# Nanobody substitutions against Halomonas DndE

The target is the DNA sulfur modification protein DndE from Halomonas.

Target sequence: MLTDRKFSLTKKTEDRLKRAKQASGQSINQLANENFFLSLEKNFKVRLENLERPTMGTIKLDKSTWLGECQVVVEVALKNLYPSASPDEAAILWALHVESGI

Starting nanobody, numbered sequentially like the target: QVQLQESGGGLVQAGGSLRLSCAASERKSKIALMGWFRQAPGREREFLAQIGGRRTRAYYAESVKDRTTISRDNAKNTVYLEMNNLNADDTGIYFCAAVGLKRSLPKLLNLYWGQGTQVTVSS

Backbone model:
């Protein structure tokens, strides 16, 4: 399960998606969702034994704001991929999945 | 837009199996993920299974994973749910769901639902 605290994208992702928002008119949370689902299509998976916290961006939103209607499907995917991740680790993993799709 | 058409519901004997299909049609949208949910009378809608595009993993609710298979035919844009060893607790309305991305600007990601198909398990 993702944390109930606000969380952010990686800084790399945030910087990239701010530019994409200007070009497309899509909100940053919709762009993040697109890239998360692209990560699943690519069968991306983080190797937990080497997990290092990336540099995080400054935009912090709660999970309902990031994920919207897709919250249940995103949380199921993360739970199946990373069954032992803590809520805070799941937020970092989500951010890395989004980054993998950009 | 994404439109979903479910089929395969009906009356099933306890111990039997169900096989549901859901054909997706999209106009100006890409379907990123498809899945199945169900809703028993008086209960909340429950996730069962989901699957992404080509070569993606299927994801299952823990409560059903050992008797459930989701598969997807990308050429027909159709997802299938097979569930074995049914019992009365499996009675409910089974809903197909899809995550779709609008292809034109602005790109919008939405969750779409089918009408549902009734499955009734008799003993």
């Amino acid at each position: 399960m993702l944390t109930d605290r606000k969380f952010s994208l990686t800084k790399k992702t945030e910087d990239r998606l701010k530019r994409a928002k200007q070009a497309s008119g899509q909100s940053i949370n919709q762009l993040a969702n697109e890239n998360f689902f692209l990560s699943l299509e690519k069968n991306f998976k983080v190797r937990l034994e080497n997990l290092e916290r990336p540099t995080m961006g400054t935009i912090k939103l709660d999970k309902s704001t990031w994920l919207g209607e897709c919250q249940v499907v995103v949380e199921v995917a993360l739970k199946n991929l990373y069954p032992s991740a803590s809520p805070d680790e799941a937020a970092i993993l989500w951010a890395l999945h989004v980054e993998s799709g950009i | 837009q994404v439109q979903l058409q479910e089929s395969g519901g009906g009356l099933v004997q306890a111990g039997g199996s169900l096989r549901l299909s859901c054909a997706a049609s999209e106009r100006k949208s890409k379907i990123a993920l498809m899945g199945w949910f169900r809703q028993a009378p008086g209960r909340e809608r429950e996730f069962l299974a989901q699957i992404g595009g080509r070569r993606t993993r299927a994801y299952y609710a823990e409560s059903v994973k050992d008797r459930t298979t989701i598969s997807r035919d990308n050429a027909k844009n159709t997802v299938y749910l097979e569930m074995n060893n049914l019992n009365a607790d499996d009675t409910g309305i089974y809903f197909c769901a899809a995550v779709g991305l609008k292809r034109s600007l602005p790109k919008l990601l939405n969750l779409y639902w089918g009408q549902g198909t009734q499955v009734t398990v008799s003993s």

Every structure and binding change described here comes from a computer model's assessment of the interface, and none has been measured.

## CDR3 and CDR1

The binder's Leu109, in CDR3, rests against target Asn33, Phe37 and Cys70. Is Leu109 to Ala enhancing, neutral or detrimental? The prediction is enhancing, and this variant becomes the working design. Of those partners, alanine keeps only target Phe37, while neighboring binder Leu108 gains contact with target Gln30. Removing the leucine may let the loop settle more comfortably.

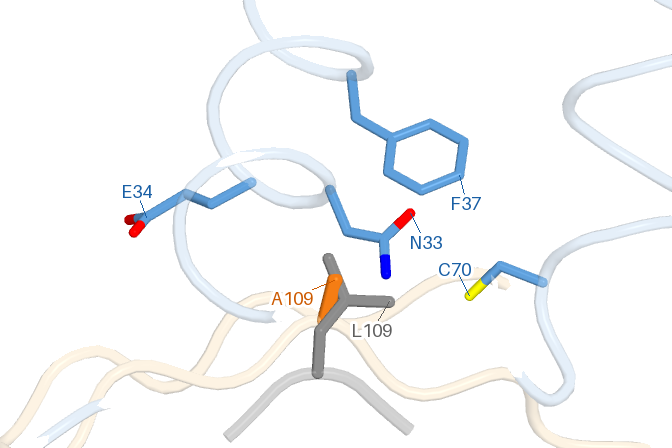
Leu109 to Ala beside target Asn33, Glu34, Phe37 and Cys70, with the old side chain gray, the new one orange and target residues blue. Here and below, any dashes link polar atoms that lie close in one sampled model; the text goes by what most predictions agree on, which may be fewer bonds.

Ala32 in the binder's CDR1 only grazes target Phe37 and Glu41. How does Ala32 to Lys compare with the working design? It probably underperforms and is set aside. The lysine forms a salt bridge with target Glu41, but binder Lys30 loses its own, and binder Arg55 and Arg57 lose contacts with target Asn43 and Leu81. The new charge seems merely to displace an existing partner.

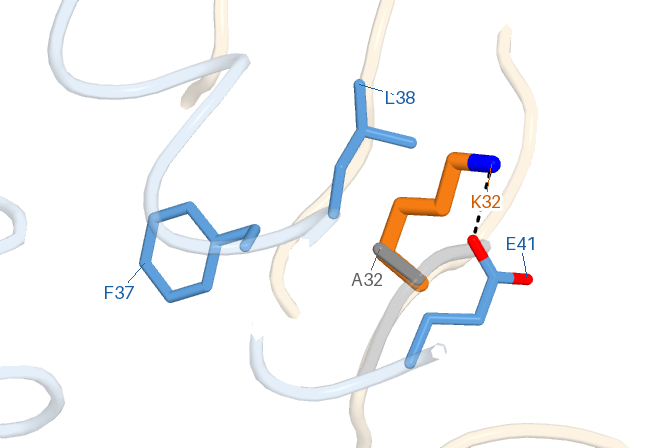
Ala32 to Lys near target Phe37, Leu38 and Glu41.

In CDR3, binder Leu101 brushes target Glu34, and binder Leu105 lies against target Ser24. What happens if we combine Leu101 to Gly with Leu105 to Arg? Predicted binding gets much weaker, and the model cannot place the binder reliably. Glycine adds flexibility and arginine puts charge where a nonpolar group was, but their effects cannot be separated. Neither is kept.

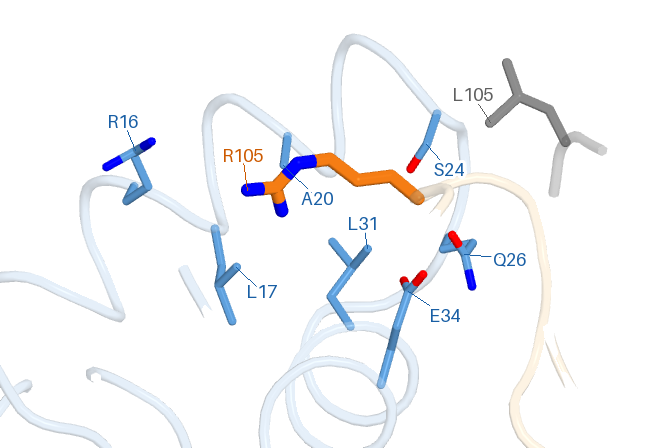
Leu105 to Arg, overlaid on the earlier design's pose, with target residues including Ser24, Gln26, Leu31 and Glu34.

## The surface around target Phe37 and Val73

Binder Leu33, in CDR1, sits on target Phe37 and Val73. How would you classify Leu33 to Val? It is predicted to be neutral, so leucine stays. Valine reaches both partners, suggesting that a shorter hydrophobic side chain can do the same job.

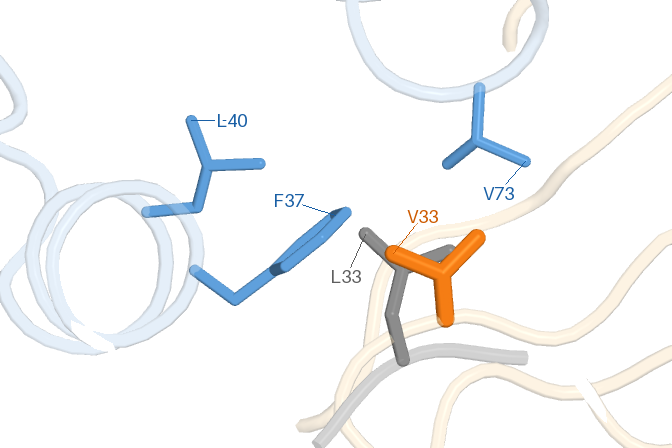
Leu33 to Val with target Phe37, Leu40 and Val73.

Late in CDR3, binder Leu111 leans on target Glu69 and Val73. How does Leu111 to Ile measure up? It probably falls short of the working design. Isoleucine keeps target Glu69 but trades Val73 for Cys70, and binder Arg57 and Tyr60 lose backbone hydrogen bonds to target Asn43 and Asn80. Since the side chains are isomers, shape is the likely cause.

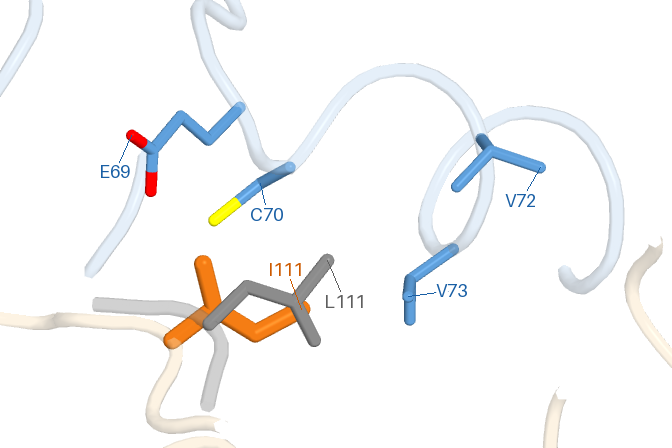
Leu111 to Ile among target Glu69, Cys70, Val72 and Val73.

Binder Val99, in CDR3, also touches target Phe37 and Val73. What does Val99 to Tyr do to binding? The prediction is roughly unchanged, and valine stays. Tyrosine retains both partners, but the binder shifts: its Lys102 replaces Lys30 in the salt bridge to target Glu41, its Leu33 reaches target Leu40, and its contacts from Lys107 to target Gln26 and Leu108 to target Gln30 are lost. Gains and losses appear to cancel.

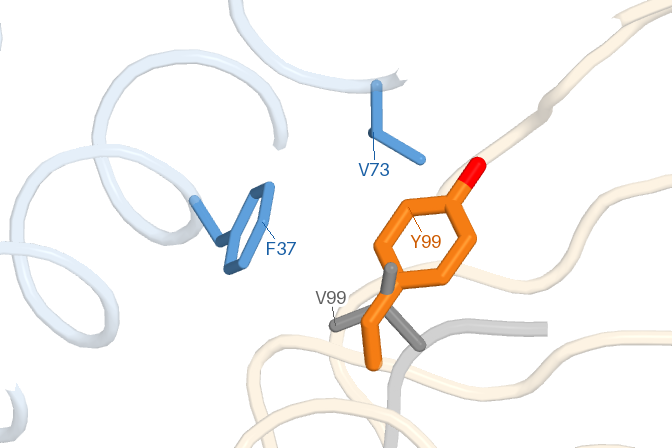
Val99 to Tyr against target Phe37 and Val73.

Back at binder Leu111, which contacts target Glu69 and Val73, is Leu111 to Asp enhancing, neutral or detrimental? It is strongly detrimental in the model, which finds no dependable binding arrangement. Aspartate probably gives up nonpolar packing while bringing a negative charge toward the target's glutamate.

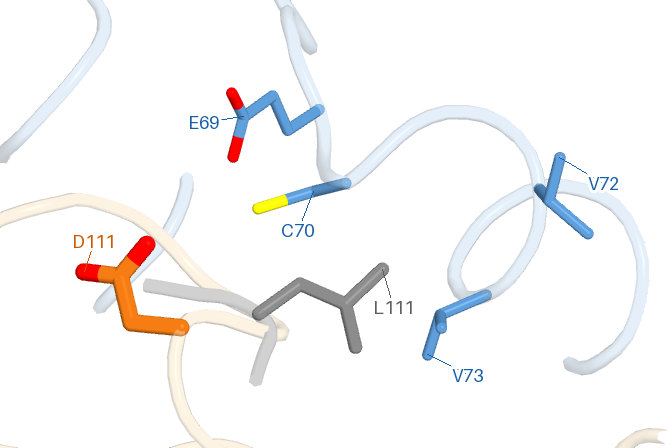
Leu111 to Asp with target Glu69, Cys70, Val72 and Val73.

## The CDR2 side of the interface

Binder Thr56, in CDR2, rests on target Glu41. How does Thr56 to Gly compare with the working design? It probably matches it and is not adopted. Glycine makes no consistent contact, and backbone hydrogen bonds to target Asn43 and Asn80 disappear, while binder Gln50 gains target Val76. The threonine and those bonds may contribute little.

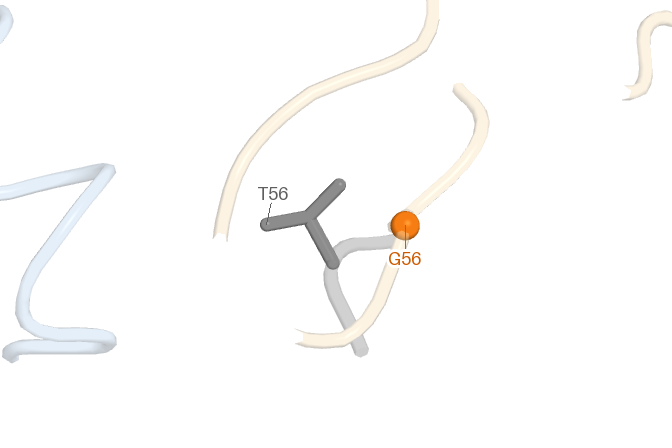
Thr56 to Gly, with the old binder overlaid on the new pose and no target residue near enough to draw.

Binder Tyr59, also in CDR2, covers target Asn80 and Leu81. What happens with Tyr59 to Val? Binding is expected to weaken, so tyrosine stays. Valine touches target Val76 and Asn80 but misses Leu81, which binder Arg57 also loses. The long aromatic side chain probably covers this end of the target helix more fully.

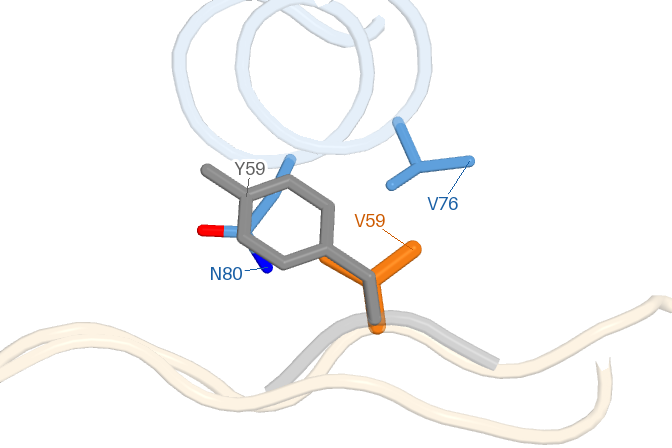
Tyr59 to Val beside target Val76 and Asn80.

Binder Arg57 lies against target Leu81 and makes a backbone hydrogen bond to target Asn43. Where would you class Arg57 to Thr? It is neutral by prediction and is not carried forward. Threonine loses Leu81 but still hydrogen bonds to Asn43, so arginine's length and charge appear dispensable.

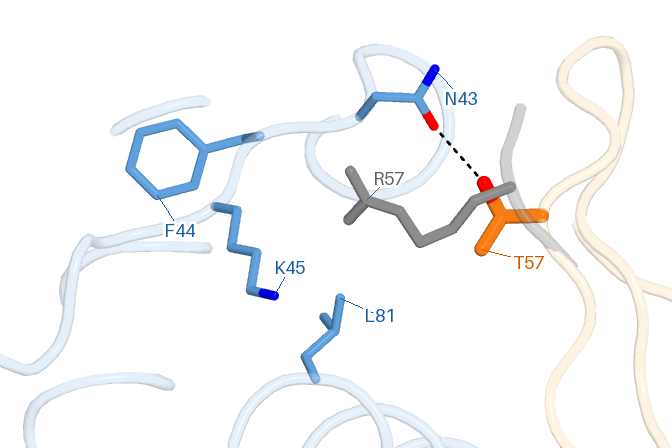
Arg57 to Thr near target Asn43, Phe44, Lys45 and Leu81.

## CDR3 and CDR1 between the target helices

The binder's Ala109 touches target Phe37. How does Ala109 to His fare against the working design? It probably performs about equally, and alanine stays. Histidine contacts target Glu69 instead, while binder Arg103 meets target Gln26 and several backbone hydrogen bonds go. Small size alone therefore cannot explain alanine's advantage over leucine; a larger residue seems acceptable if it can lie elsewhere.

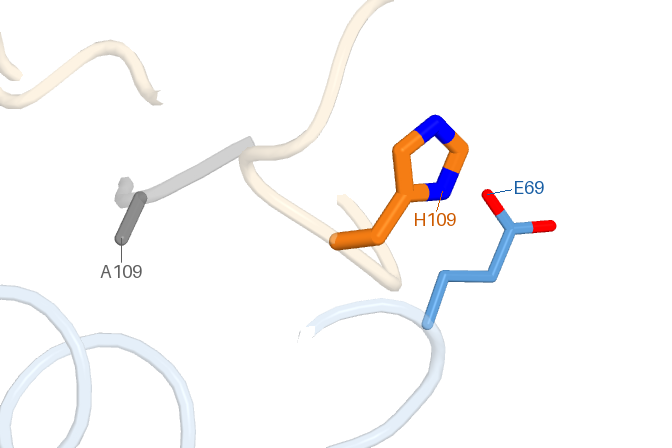
Ala109 to His beside target Glu69, with the old binder overlaid on the new pose.

Binder Leu111 still spans target Glu69 and Val73. What happens to binding with Leu111 to Ala? It is predicted to weaken sharply, leaving the binder's placement uncertain. Alanine adds neither charge nor bulk, so the loss of leucine's packing is probably damaging in itself.

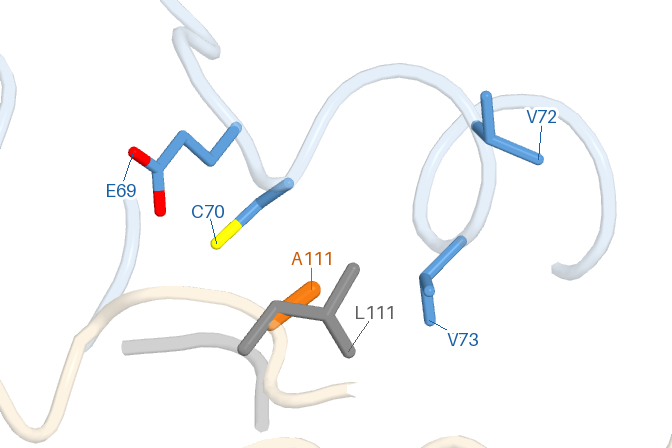
Leu111 to Ala with target Glu69, Cys70, Val72 and Val73.

Binder Val99 contacts target Phe37 and Val73. Is Val99 to Leu enhancing, neutral or detrimental? The model finds it detrimental. Leucine holds only target Phe37, and binder Ala109 loses its contact with that ring. The larger tyrosine was tolerated and kept both partners, so the trouble is more likely fit than volume.

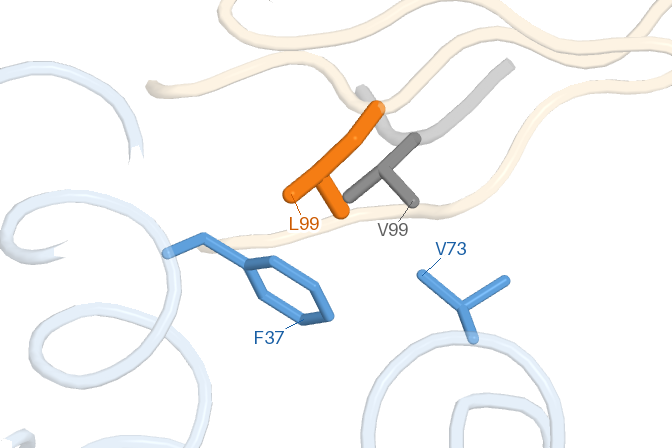
Val99 to Leu with target Phe37 and Val73.

Given binder Leu111's contacts with target Glu69 and Val73, how does Leu111 to Arg compare with the working design? It probably underperforms by a wide margin, and no credible pose emerges. A positive charge could in principle pair with the glutamate, but apparently cannot replace a nonpolar side chain fitted against the valine.

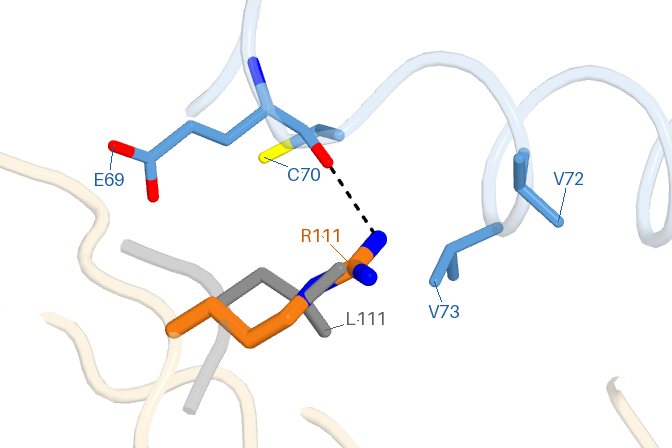
Leu111 to Arg with target Glu69, Cys70, Val72 and Val73.

What happens if the same binder leucine, packed on target Glu69 and Val73, undergoes the substitution Leu111 to His? Predicted binding becomes far weaker, again without a trustworthy pose. Histidine is fairly close in size but flat and polar, suggesting that filling the space is not enough. Leucine stays.

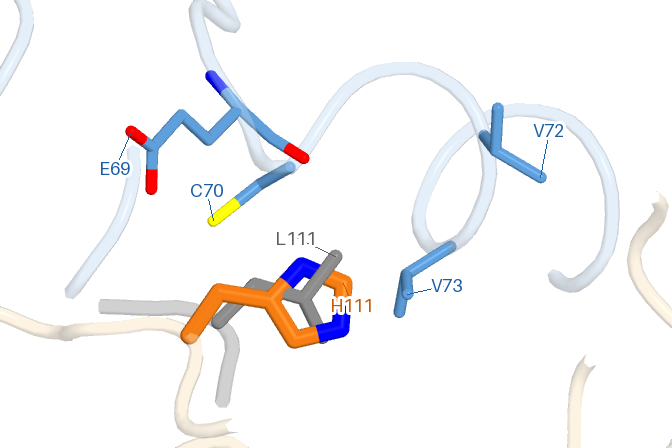
Leu111 to His with target Glu69, Cys70, Val72 and Val73.

In CDR1, binder Leu33 contacts target Phe37 and Val73. Which class fits Leu33 to Ile? Neutral is the prediction, so the working design is unchanged. Isoleucine keeps both partners, and binder Val99 picks up target Cys70. Unlike binder position 111, this site seems indifferent to how an aliphatic side chain branches.

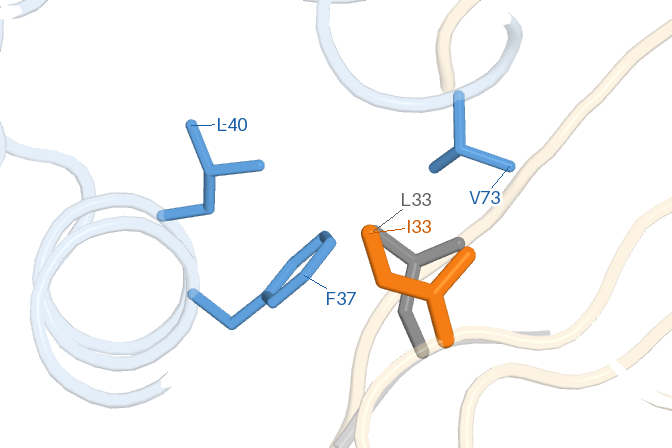
Leu33 to Ile with target Phe37, Leu40 and Val73.

## Around target Gln26, Gln30 and Glu41

Binder Leu108, in CDR3, lies against target Gln30. How does Leu108 to Ser compare with the working design? It probably outperforms it by a large margin, and joins Ala109 in the new working design. Serine still touches Gln30, while binder Gln50 gains target Val73 and Val76, and binder Leu101 gains target Phe37. A small polar residue may suit the glutamine better and let the rest of the binder seat more closely.

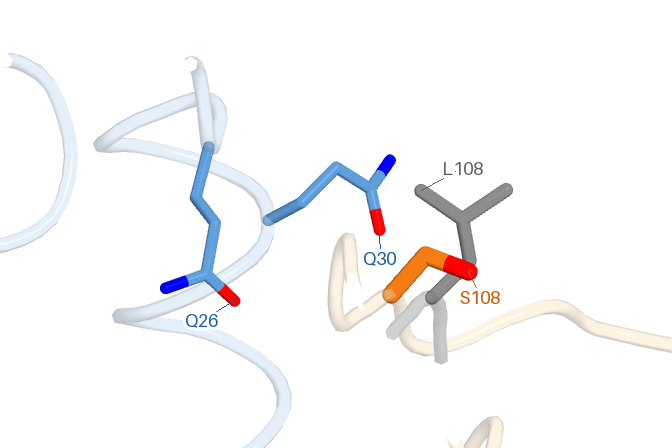
Leu108 to Ser beside target Gln26 and Gln30.

Nearby, binder Pro106 makes only glancing contact with target Gln26. What happens with Pro106 to Gln? Binding is expected to become much weaker, so proline stays. Glutamine finds no lasting partner, but losing so light a contact hardly explains the drop. Proline restricts the backbone and may hold CDR3 in a useful shape.

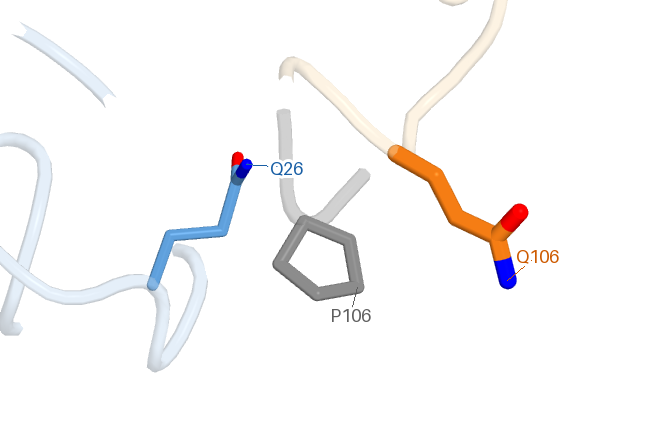
Pro106 to Gln near target Gln26.

In CDR1, binder Lys30 forms a salt bridge with target Glu41, and binder Leu33 now rests on target Phe37. Is Lys30 to Arg together with Leu33 to Trp enhancing, neutral or detrimental? The pair is predicted to be enhancing, and both are kept. Arginine preserves the salt bridge, and tryptophan spans target Phe37 and Val73. Binder Ala32 meets target Glu41, binder Val99 gains target Val73, and binder Gln50 leaves target Val73 and Val76 to hydrogen bond with Asn80. Broader hydrophobic coverage or a better charge pairing could be responsible, but neither substitution was tested alone.

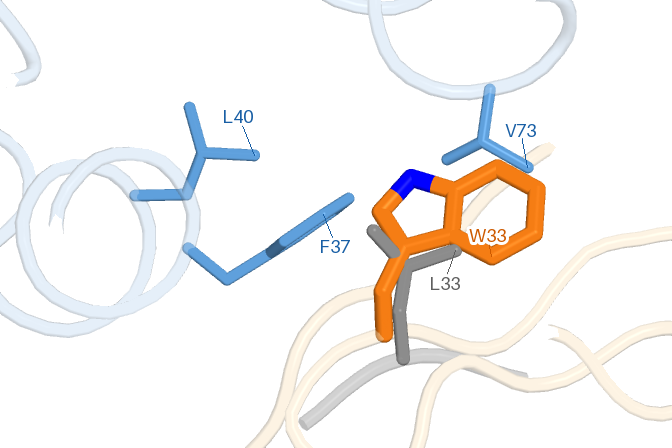
Leu33 to Trp with target Phe37, Leu40 and Val73.

## What the target asks of a binder

The best design overall combines Lys30 to Arg, Leu33 to Trp, Leu108 to Ser and Leu109 to Ala. It has a confidently modelled interface and is predicted to bind far better than the start.

Final sequence: QVQLQESGGGLVQAGGSLRLSCAASERKSRIAWMGWFRQAPGREREFLAQIGGRRTRAYYAESVKDRTTISRDNAKNTVYLEMNNLNADDTGIYFCAAVGLKRSLPKSANLYWGQGTQVTVSS

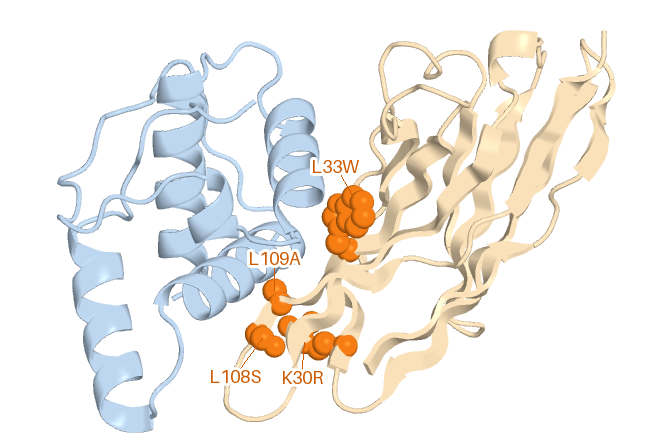
The final complex, with the target pale blue, the binder pale orange and side chains that differ from the start as orange spheres.

The predictions favor hydrophobic coverage of target Phe37 and Val73, supplied by binder Trp33 and Val99, with Leu101 and Ala109 also on the phenylalanine. Binder position 33 accepts several nonpolar shapes, whereas position 99 does best with side chains that reach both partners. Binder Leu111, against target Glu69 and Val73, is the most demanding position tested: even isoleucine falls short. The binder's framework Phe37 and Phe47 extend the packing to target Val72 and Val76, though neither was varied.

Around this core, the predictions favor serine at binder position 108 beside target Gln30, alanine or histidine over leucine at 109, proline at 106, tyrosine at 59 over target Asn80 and Leu81, and a positive residue at 30 facing target Glu41. Binder positions 56 and 57 appear more forgiving.

They argue against small, polar or charged replacements for binder Leu111, leucine at 99, valine at 59, a competing lysine at 32, and the combination of glycine at 101 with arginine at 105.